# Minibinder variants against a hemerythrin-like domain-containing protein

The target is a hemerythrin-like domain-containing protein from Sphaerotilaceae.

Target sequence: MPRTSRAAQSAREQVLTDLKNDHKRVKKAYKDFEKLDSDDPEACRAIVEQVLLELQVHATLEEELLYPAAREALEQADLIDEAEVEHESAHQLIDQLRSLGPEDEKYAARFTVLCEYVLHHVKEEEGELFPALEQARLDWEQIAEAMSARRQELTADPSDDASVATGEGQTAGSLLAADGVSDDGLANSRKI

Starting binder, the first reference: SPMLDSIDGFADRQRAEGRFTDADFEDYKRRKAAIENPGLTRPQLLQQMLILLEYVFDPAASQ

Co-folded model of the target and the binder:
Amino acid sequence: MPRTSRAAQSAREQVLTDLKNDHKRVKKAYKDFEKLDSDDPEACRAIVEQVLLELQVHATLEEELLYPAAREALEQADLIDEAEVEHESAHQLIDQLRSLGPEDEKYAARFTVLCEYVLHHVKEEEGELFPALEQARLDWEQIAEAMSARRQELTADPSDDASVATGEGQTAGSLLAADGVSDDGLANSRKI
Amino acid sequence: SPMLDSIDGFADRQRAEGRFTDADFEDYKRRKAAIENPGLTRPQLLQQMLILLEYVFDPAASQ
């Protein structure tokens, strides 16, 4: 079991580190936003839009993949219940910010409130939930694989390229998964 | 609380711009104090912060 345990430990470290790095990027962006405050509305808008996107991707990964697995692995689901309720409120505020846009006189204030709320949520998540998950028995290798693939989907450039198929077995799946339609992938002149 | 304090700067700016009377600012302080409640969950506190924020930008509508 030692080899399996090491692979699971490595996958766990990958998952939790990637999520903590998402948190760090939001903290940094909020600090940068505070420095730009009222002097550069285009830079402020750019920070806000990037943070909203990153928060939505981050929350989706936790809600679809981490939280369901955590709920099955933990004896008490209280930490997950609380986190999911907090995510619902964050999503509502994210949607409000996107629907109102930068011309709303409350745009900066709503973003400030969102960031403070998220940072408070993150502090509890890293201080309580993540340590509990480190002690629990999750299928970390499956979670790491699923989260990596899902993150790639959520952040992929909207090109026609279906080369997202990293699956080697499905290469064959290239034949069955219509890989030949990917001009970009096969535009590799070597292949032709 | 640090979350509630984040709104203070916006109230100050509204006051400096003449959109917030001295009486409005005293009401803001009362409203803020009324929601400083250690029993609120984070989502409940967020909801109260958004209500307080609406007051800061439109005190007449909240009367």

Every structure and binding outcome here is a computed prediction, not a measurement.

1. Q: Would the Arg13Trp, Leu46Met variant be preferred over the reference for engaging the target? A: No, the reference is predicted to bind far better. In the binder's third helix, Met46 lies against target Ser89 and Tyr117, as leucine does. In the first helix, Arg13 grazes target Asp37, while Trp13 finds no lasting partner. These small differences do not explain so large a drop.

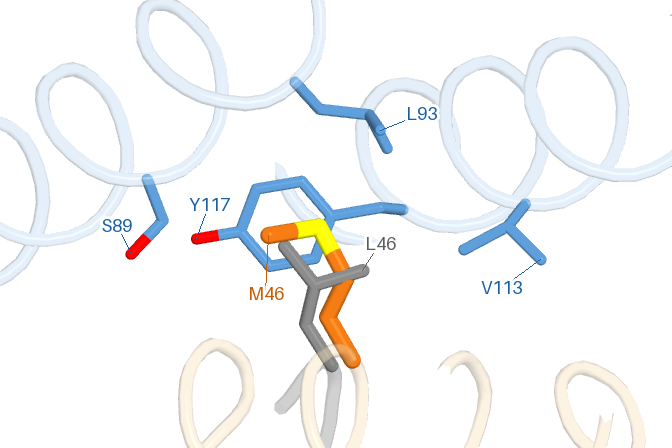
Leu46Met beside target Ser89 and Tyr117, with the old side chain gray, the new one orange and target residues blue. In every panel, a dashed line is a polar contact in that particular model; the text follows the consensus of the predictions, so the two can differ.

2. Q: Judge the Arg42Gln, Glu54Asp variant: does binding to the target drop? A: No, predicted binding climbs, and this becomes the reference. In the third helix, Arg42 forms a salt bridge with target Glu86 and leans on target Tyr117 and His120, whereas Gln42 rests on that histidine alone and hydrogen-bonds to it. Asp54 keeps the salt bridges to target Lys106 and Arg110, and binder Met3 leaves target His120. Shorter side chains may cost less to hold in place, though neither edit can be credited alone.

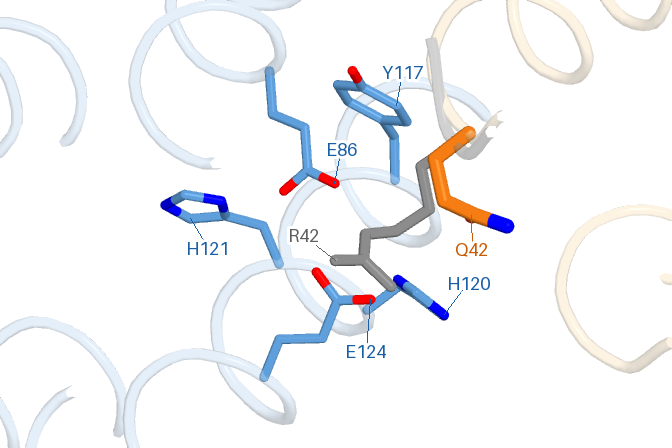
Arg42Gln with target Glu86, Tyr117 and His120.

3. Q: Should the Pro2Ile, Phe10Leu variant be considered a downgrade from the reference? A: Yes, a large predicted downgrade, with no reliable binding arrangement. In the reference's first helix, Pro2 only brushes target Glu116, while Phe10 covers target Ala108, Ala109 and Thr112. These small residues plausibly suit a broad ring better than leucine, although the proline edit may also matter.

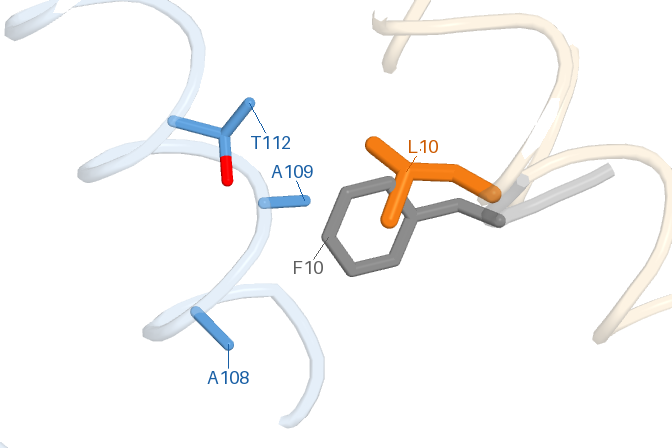
Phe10Leu with target Ala108, Ala109 and Thr112.

4. Q: How do Gln42Glu and Phe57Glu change affinity for the target? A: They probably lower it greatly, and the modelled binder has no dependable position. Gln42 hydrogen-bonds to target His120, and Phe57, also in the third helix, lies across target Glu105, Lys106 and Ala109. The edits remove that ring and may bring repulsion from target Glu86 and Glu105.

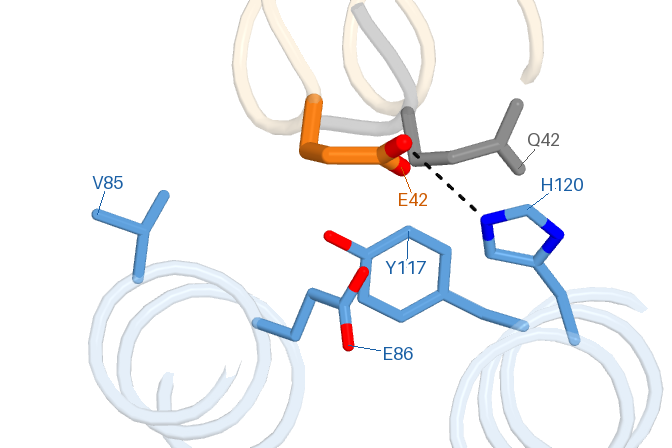
Gln42Glu with target Glu86, Tyr117 and His120.

5. Q: Do Met3Arg, Ser6Gln and Phe10Trp weaken or strengthen the binder's grip? A: They weaken the predicted grip sharply, leaving the complex uncertain. In the reference, Met3 meets target Glu116 and Tyr117, Ser6 meets the same glutamate, and Phe10 covers target Ala108, Ala109 and Thr112. Enlarging all three may crowd the first helix's binding face, but no single edit can be blamed.

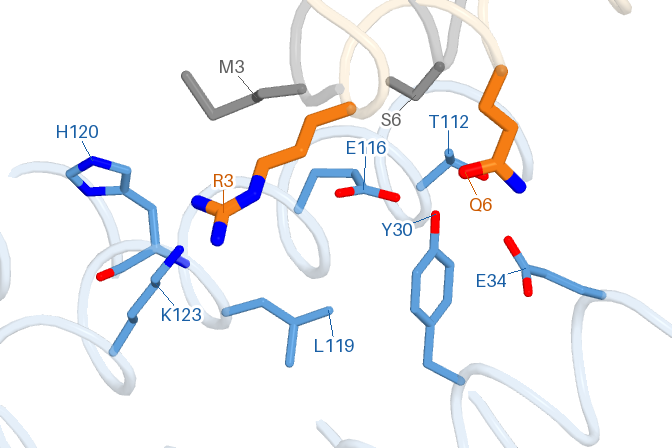
Met3Arg and Ser6Gln, laid onto the earlier design's pose, near target Thr112, Glu116 and His120.

6. Q: How would binding shift if the binder took on Met3Lys and Gln42Gly? A: It is predicted to weaken greatly. Lys3 keeps target Glu116 but loses target Tyr117, and Gly42 has no side chain to hydrogen-bond with target His120. Binder Leu45 and Met49 gain contacts, but Pro43, Leu50 and Asp54 lose theirs with target Glu86, Leu93 and Arg110, respectively. Flexible glycine may also loosen the third helix.

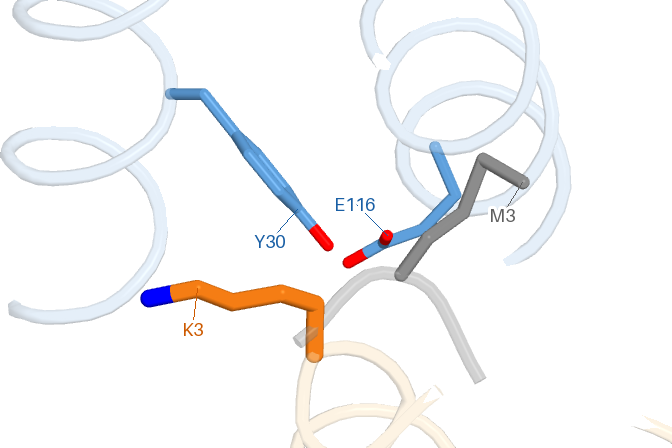
Met3Lys near target Tyr30 and Glu116, with the old binder laid onto the new pose.

7. Q: Would the Phe20Met, Pro38Ala variant be preferred over the reference? A: Yes, it is predicted to bind better and becomes the reference. Binder position 20 lies in a loop and 38 in the second helix. Neither holds a target contact before or after, so contacts do not explain the gain. Alanine suits helices better than proline does and might steady the fold.

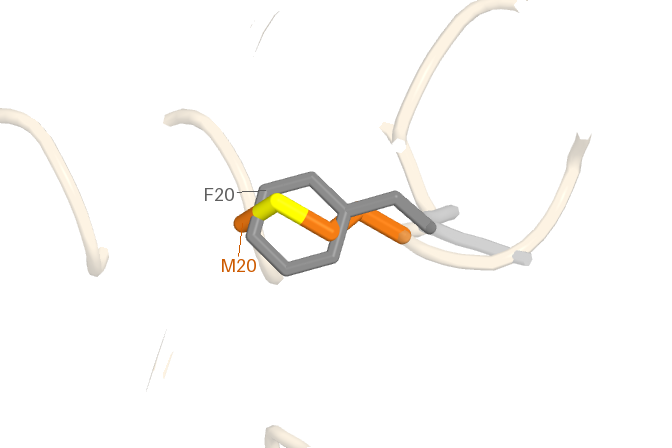
Phe20Met, with no target residue close enough to draw.

8. Q: Judge the Met3Trp, Gln42Val, Phe57Val variant: does binding drop? A: Yes, predicted binding drops steeply, and no trustworthy complex emerges. In this reference, Met3 touches target Glu116, Tyr117 and His120, where a rigid tryptophan may fit poorly. Valine can neither supply Gln42's hydrogen bond nor match the breadth of Phe57 over target Glu105, Lys106 and Ala109. Any of the three could contribute.

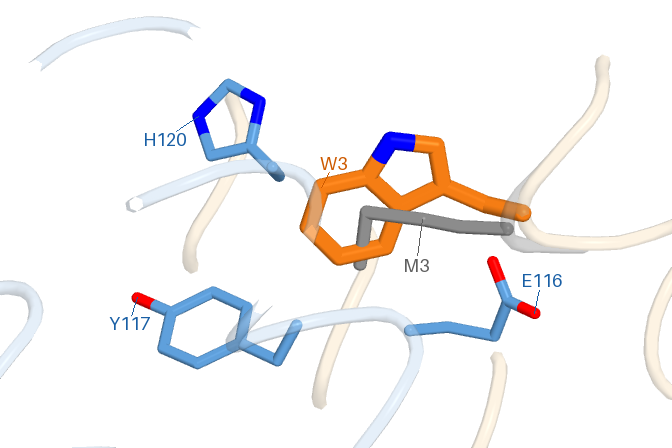
Met3Trp with target Glu116, Tyr117 and His120.

9. Q: Is the Ser6Ala, Leu46Phe, Asp54Glu variant a downgrade? A: Yes, a predicted downgrade. Ala6 still meets target Glu116, and Glu54 keeps both salt bridges. Phe46 reaches target Leu93 and Val113 as well as Ser89 and Tyr117, while binder Pro43 loses target Glu86. The larger ring may nudge the third helix out of place despite touching more residues.

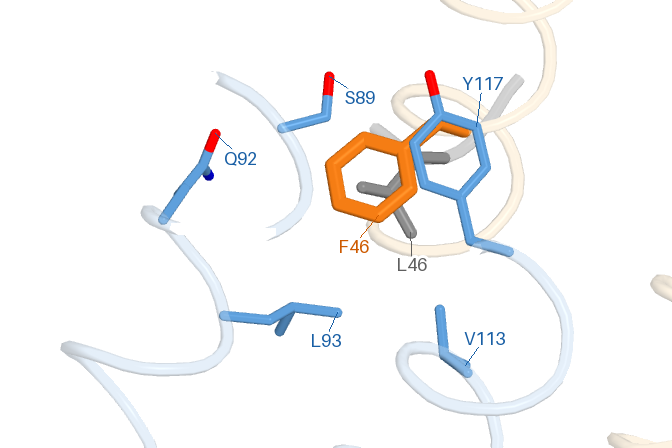
Leu46Phe with target Ser89, Leu93, Val113 and Tyr117.

10. Q: How do Ser6Arg and Phe57His change affinity? A: Predicted affinity falls a long way, and the binder cannot be placed with confidence. Arginine complements the charge of target Glu116, which Ser6 touches, but may be too bulky there. Histidine is more polar than Phe57 and may cover target Ala109 and its neighbours less well.

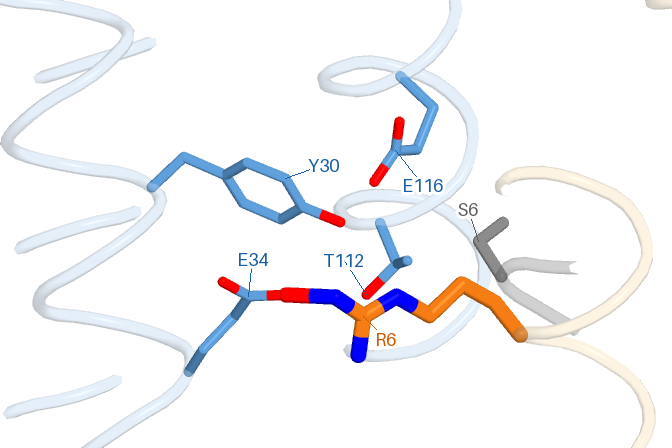
Ser6Arg with target Tyr30, Glu34, Thr112 and Glu116.

11. Q: Do Arg13Phe and Asp54Glu weaken or strengthen the grip? A: They weaken the modelled grip greatly, and the binder sits differently. Asp54 pairs with target Lys106 and Arg110, whereas Glu54 hydrogen-bonds to target His120, near the like charge of target Glu124. Binder position 13 has no lasting contact either way. Since Glu54 keeps its usual partners in variant 9, Arg13Phe may contribute indirectly to the move.

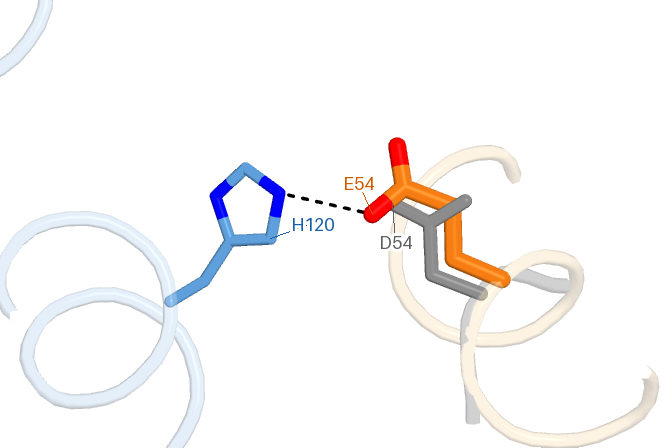
Asp54Glu near target His120, with the old binder laid onto the new pose.

12. Q: How would binding shift with Ser6His and Leu46Val? A: It is expected to weaken greatly. His6 adds contact with target Thr112 and a hydrogen bond to target Glu116. Val46 keeps target Tyr117 but trades Ser89 for Leu93, while binder Pro43 and Leu53 lose target Glu86 and Arg110, respectively. Poorer seating of the third helix may outweigh the new bond.

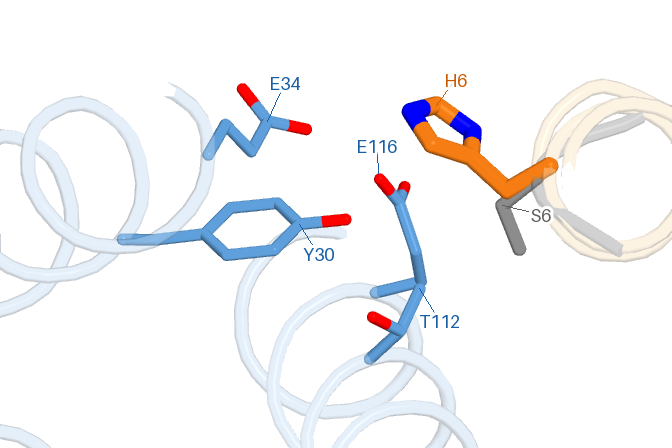
Ser6His with target Thr112 and Glu116.

13. Q: Would the Ser6Ala, Asp24Glu, Met49Ala variant be preferred over the reference? A: Yes, it is predicted to bind better and becomes the reference. Ala6 only skims target Thr112 and Glu116, and Ala49, in the third helix, gives up most of methionine's contact with target Val113. Binder Met3 and Ile7 now reach that valine, suggesting that smaller side chains let the first helix settle closer. Binder position 24, in the second helix, has no stable contact before or after.

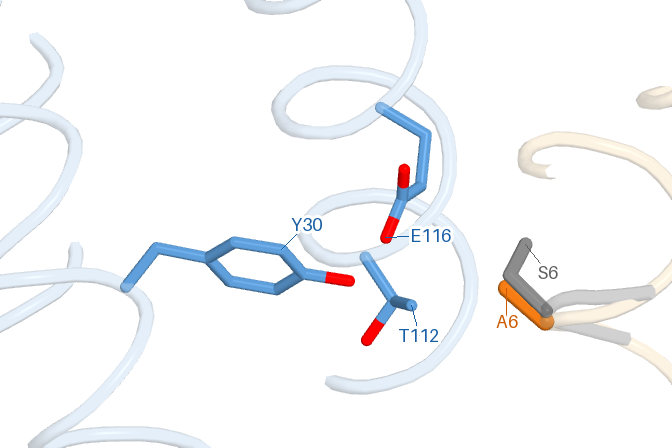
Ser6Ala with target Tyr30, Thr112 and Glu116.

14. Q: Judge the Phe10Tyr, Arg19Lys variant: does binding drop? A: No, predicted binding holds steady, and the reference stays. Tyr10 keeps a ring on target Ala109 and Thr112, adding hydrogen bonds to that threonine and the backbone of target Ala108. These may only repay the cost of taking the hydroxyl out of water. In a binder loop, Lys19 loses arginine's faint contact with target Glu105.

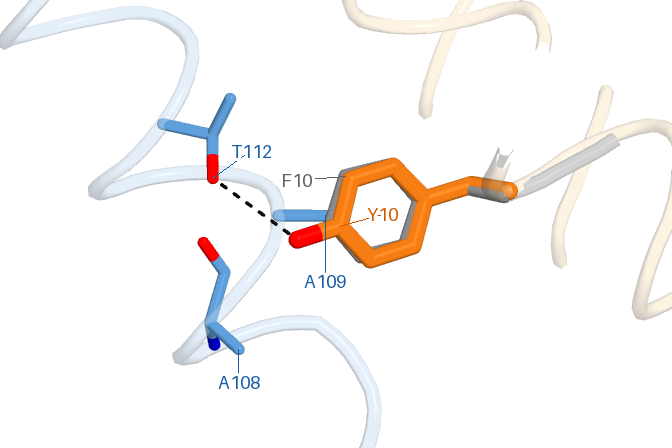
Phe10Tyr with target Ala108, Ala109 and Thr112.

15. Q: Should the Phe10Trp, Gln42Leu, Ser62Phe variant count as a downgrade? A: No, it is predicted to be a lateral move, and the reference stays. Trp10 covers target Ala108 and Ala109 but loses Thr112. Leu42 gives up the hydrogen bond and spreads over target Glu86, Tyr117, His120 and His121, perhaps an even trade. Binder loop position 62 stays out of contact. Tolerance of Trp10 here casts suspicion on the other edits in variant 5.

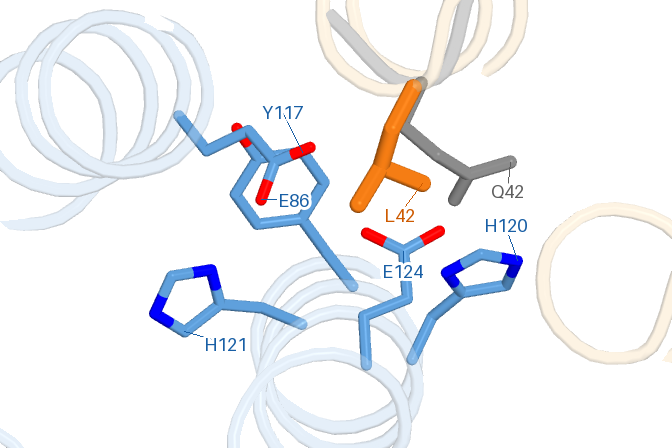
Gln42Leu with target Glu86, Tyr117, His120 and His121.

16. Q: How do Pro2Glu and Arg19Lys change affinity? A: They leave predicted affinity about the same, so the reference stays. Glu2 puts a like charge near target Glu116, which proline only brushes, and Lys19 again loses touch with target Glu105. Both positions seem peripheral, where water could soften repulsion.

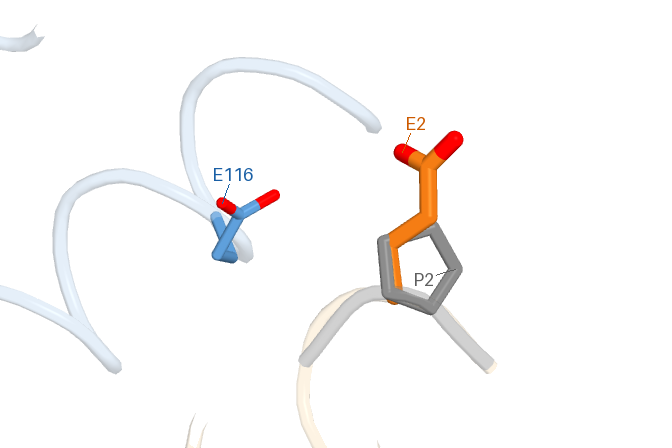
Pro2Glu with target Glu116.

17. Q: Do Ala49Leu and Asp54Leu weaken or strengthen the grip? A: They weaken the predicted grip severely, with no convincing bound structure. Leucine cannot replace Asp54's salt bridges to target Lys106 and Arg110. Leu49 may also crowd target Val113, which Ala49 only skims.

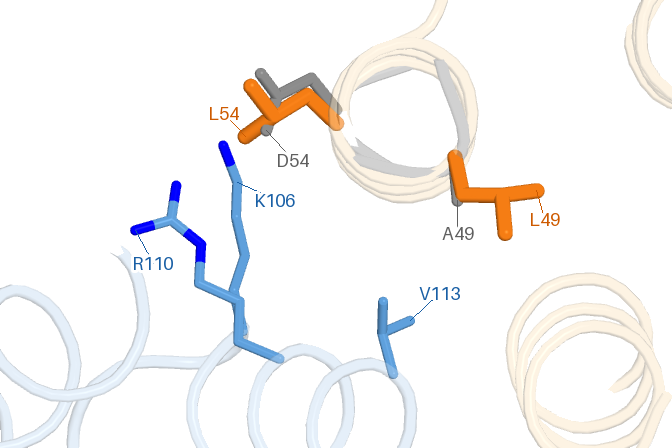
Asp54Leu and Ala49Leu, laid onto the earlier design's pose, with target Lys106, Arg110 and Val113.

The best design is variant 13, predicted to bind far better than the start, with a confidently modelled interface. It carries Ser6Ala, Phe20Met, Asp24Glu, Pro38Ala, Arg42Gln, Met49Ala and Glu54Asp.

Final sequence: SPMLDAIDGFADRQRAEGRMTDAEFEDYKRRKAAIENAGLTQPQLLQQALILLDYVFDPAASQ

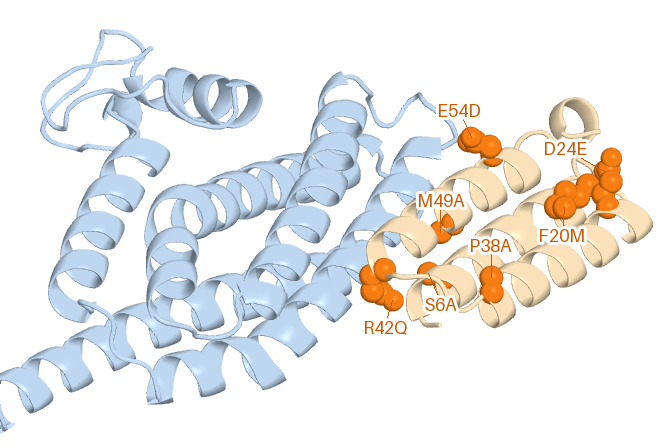
The whole final complex, with the target pale blue, the binder pale orange and side chains that differ from the start as orange spheres.

The predictions favor a largely nonpolar face built from two binder helices. On the first, Met3 meets target Val113, Glu116 and Tyr117, and Ile7 joins it on the valine. Position 10 suits an aromatic ring over target Ala109, with phenylalanine, tyrosine and tryptophan all appearing acceptable. On the third, Pro43 covers target Val85 and Glu86, Leu46 covers target Ser89 and Tyr117, and Leu50 covers target Leu93 and Val113. Binder Leu53 and Phe57 gather around target Ala109.

They also favor an acid at binder position 54, preferably aspartate, facing target Lys106 and Arg110. Position 42 suits glutamine or leucine against target His120, and positions 6 and 49 suit small side chains.

Variants fare worse in the predictions when they enlarge position 6, replace Met3, Leu46 or Phe57, make Arg13 aromatic, remove the charge at 54, or put glutamate, glycine or valine at 42. These changes are best avoided, though each comes paired with other edits and its individual effect remains an inference.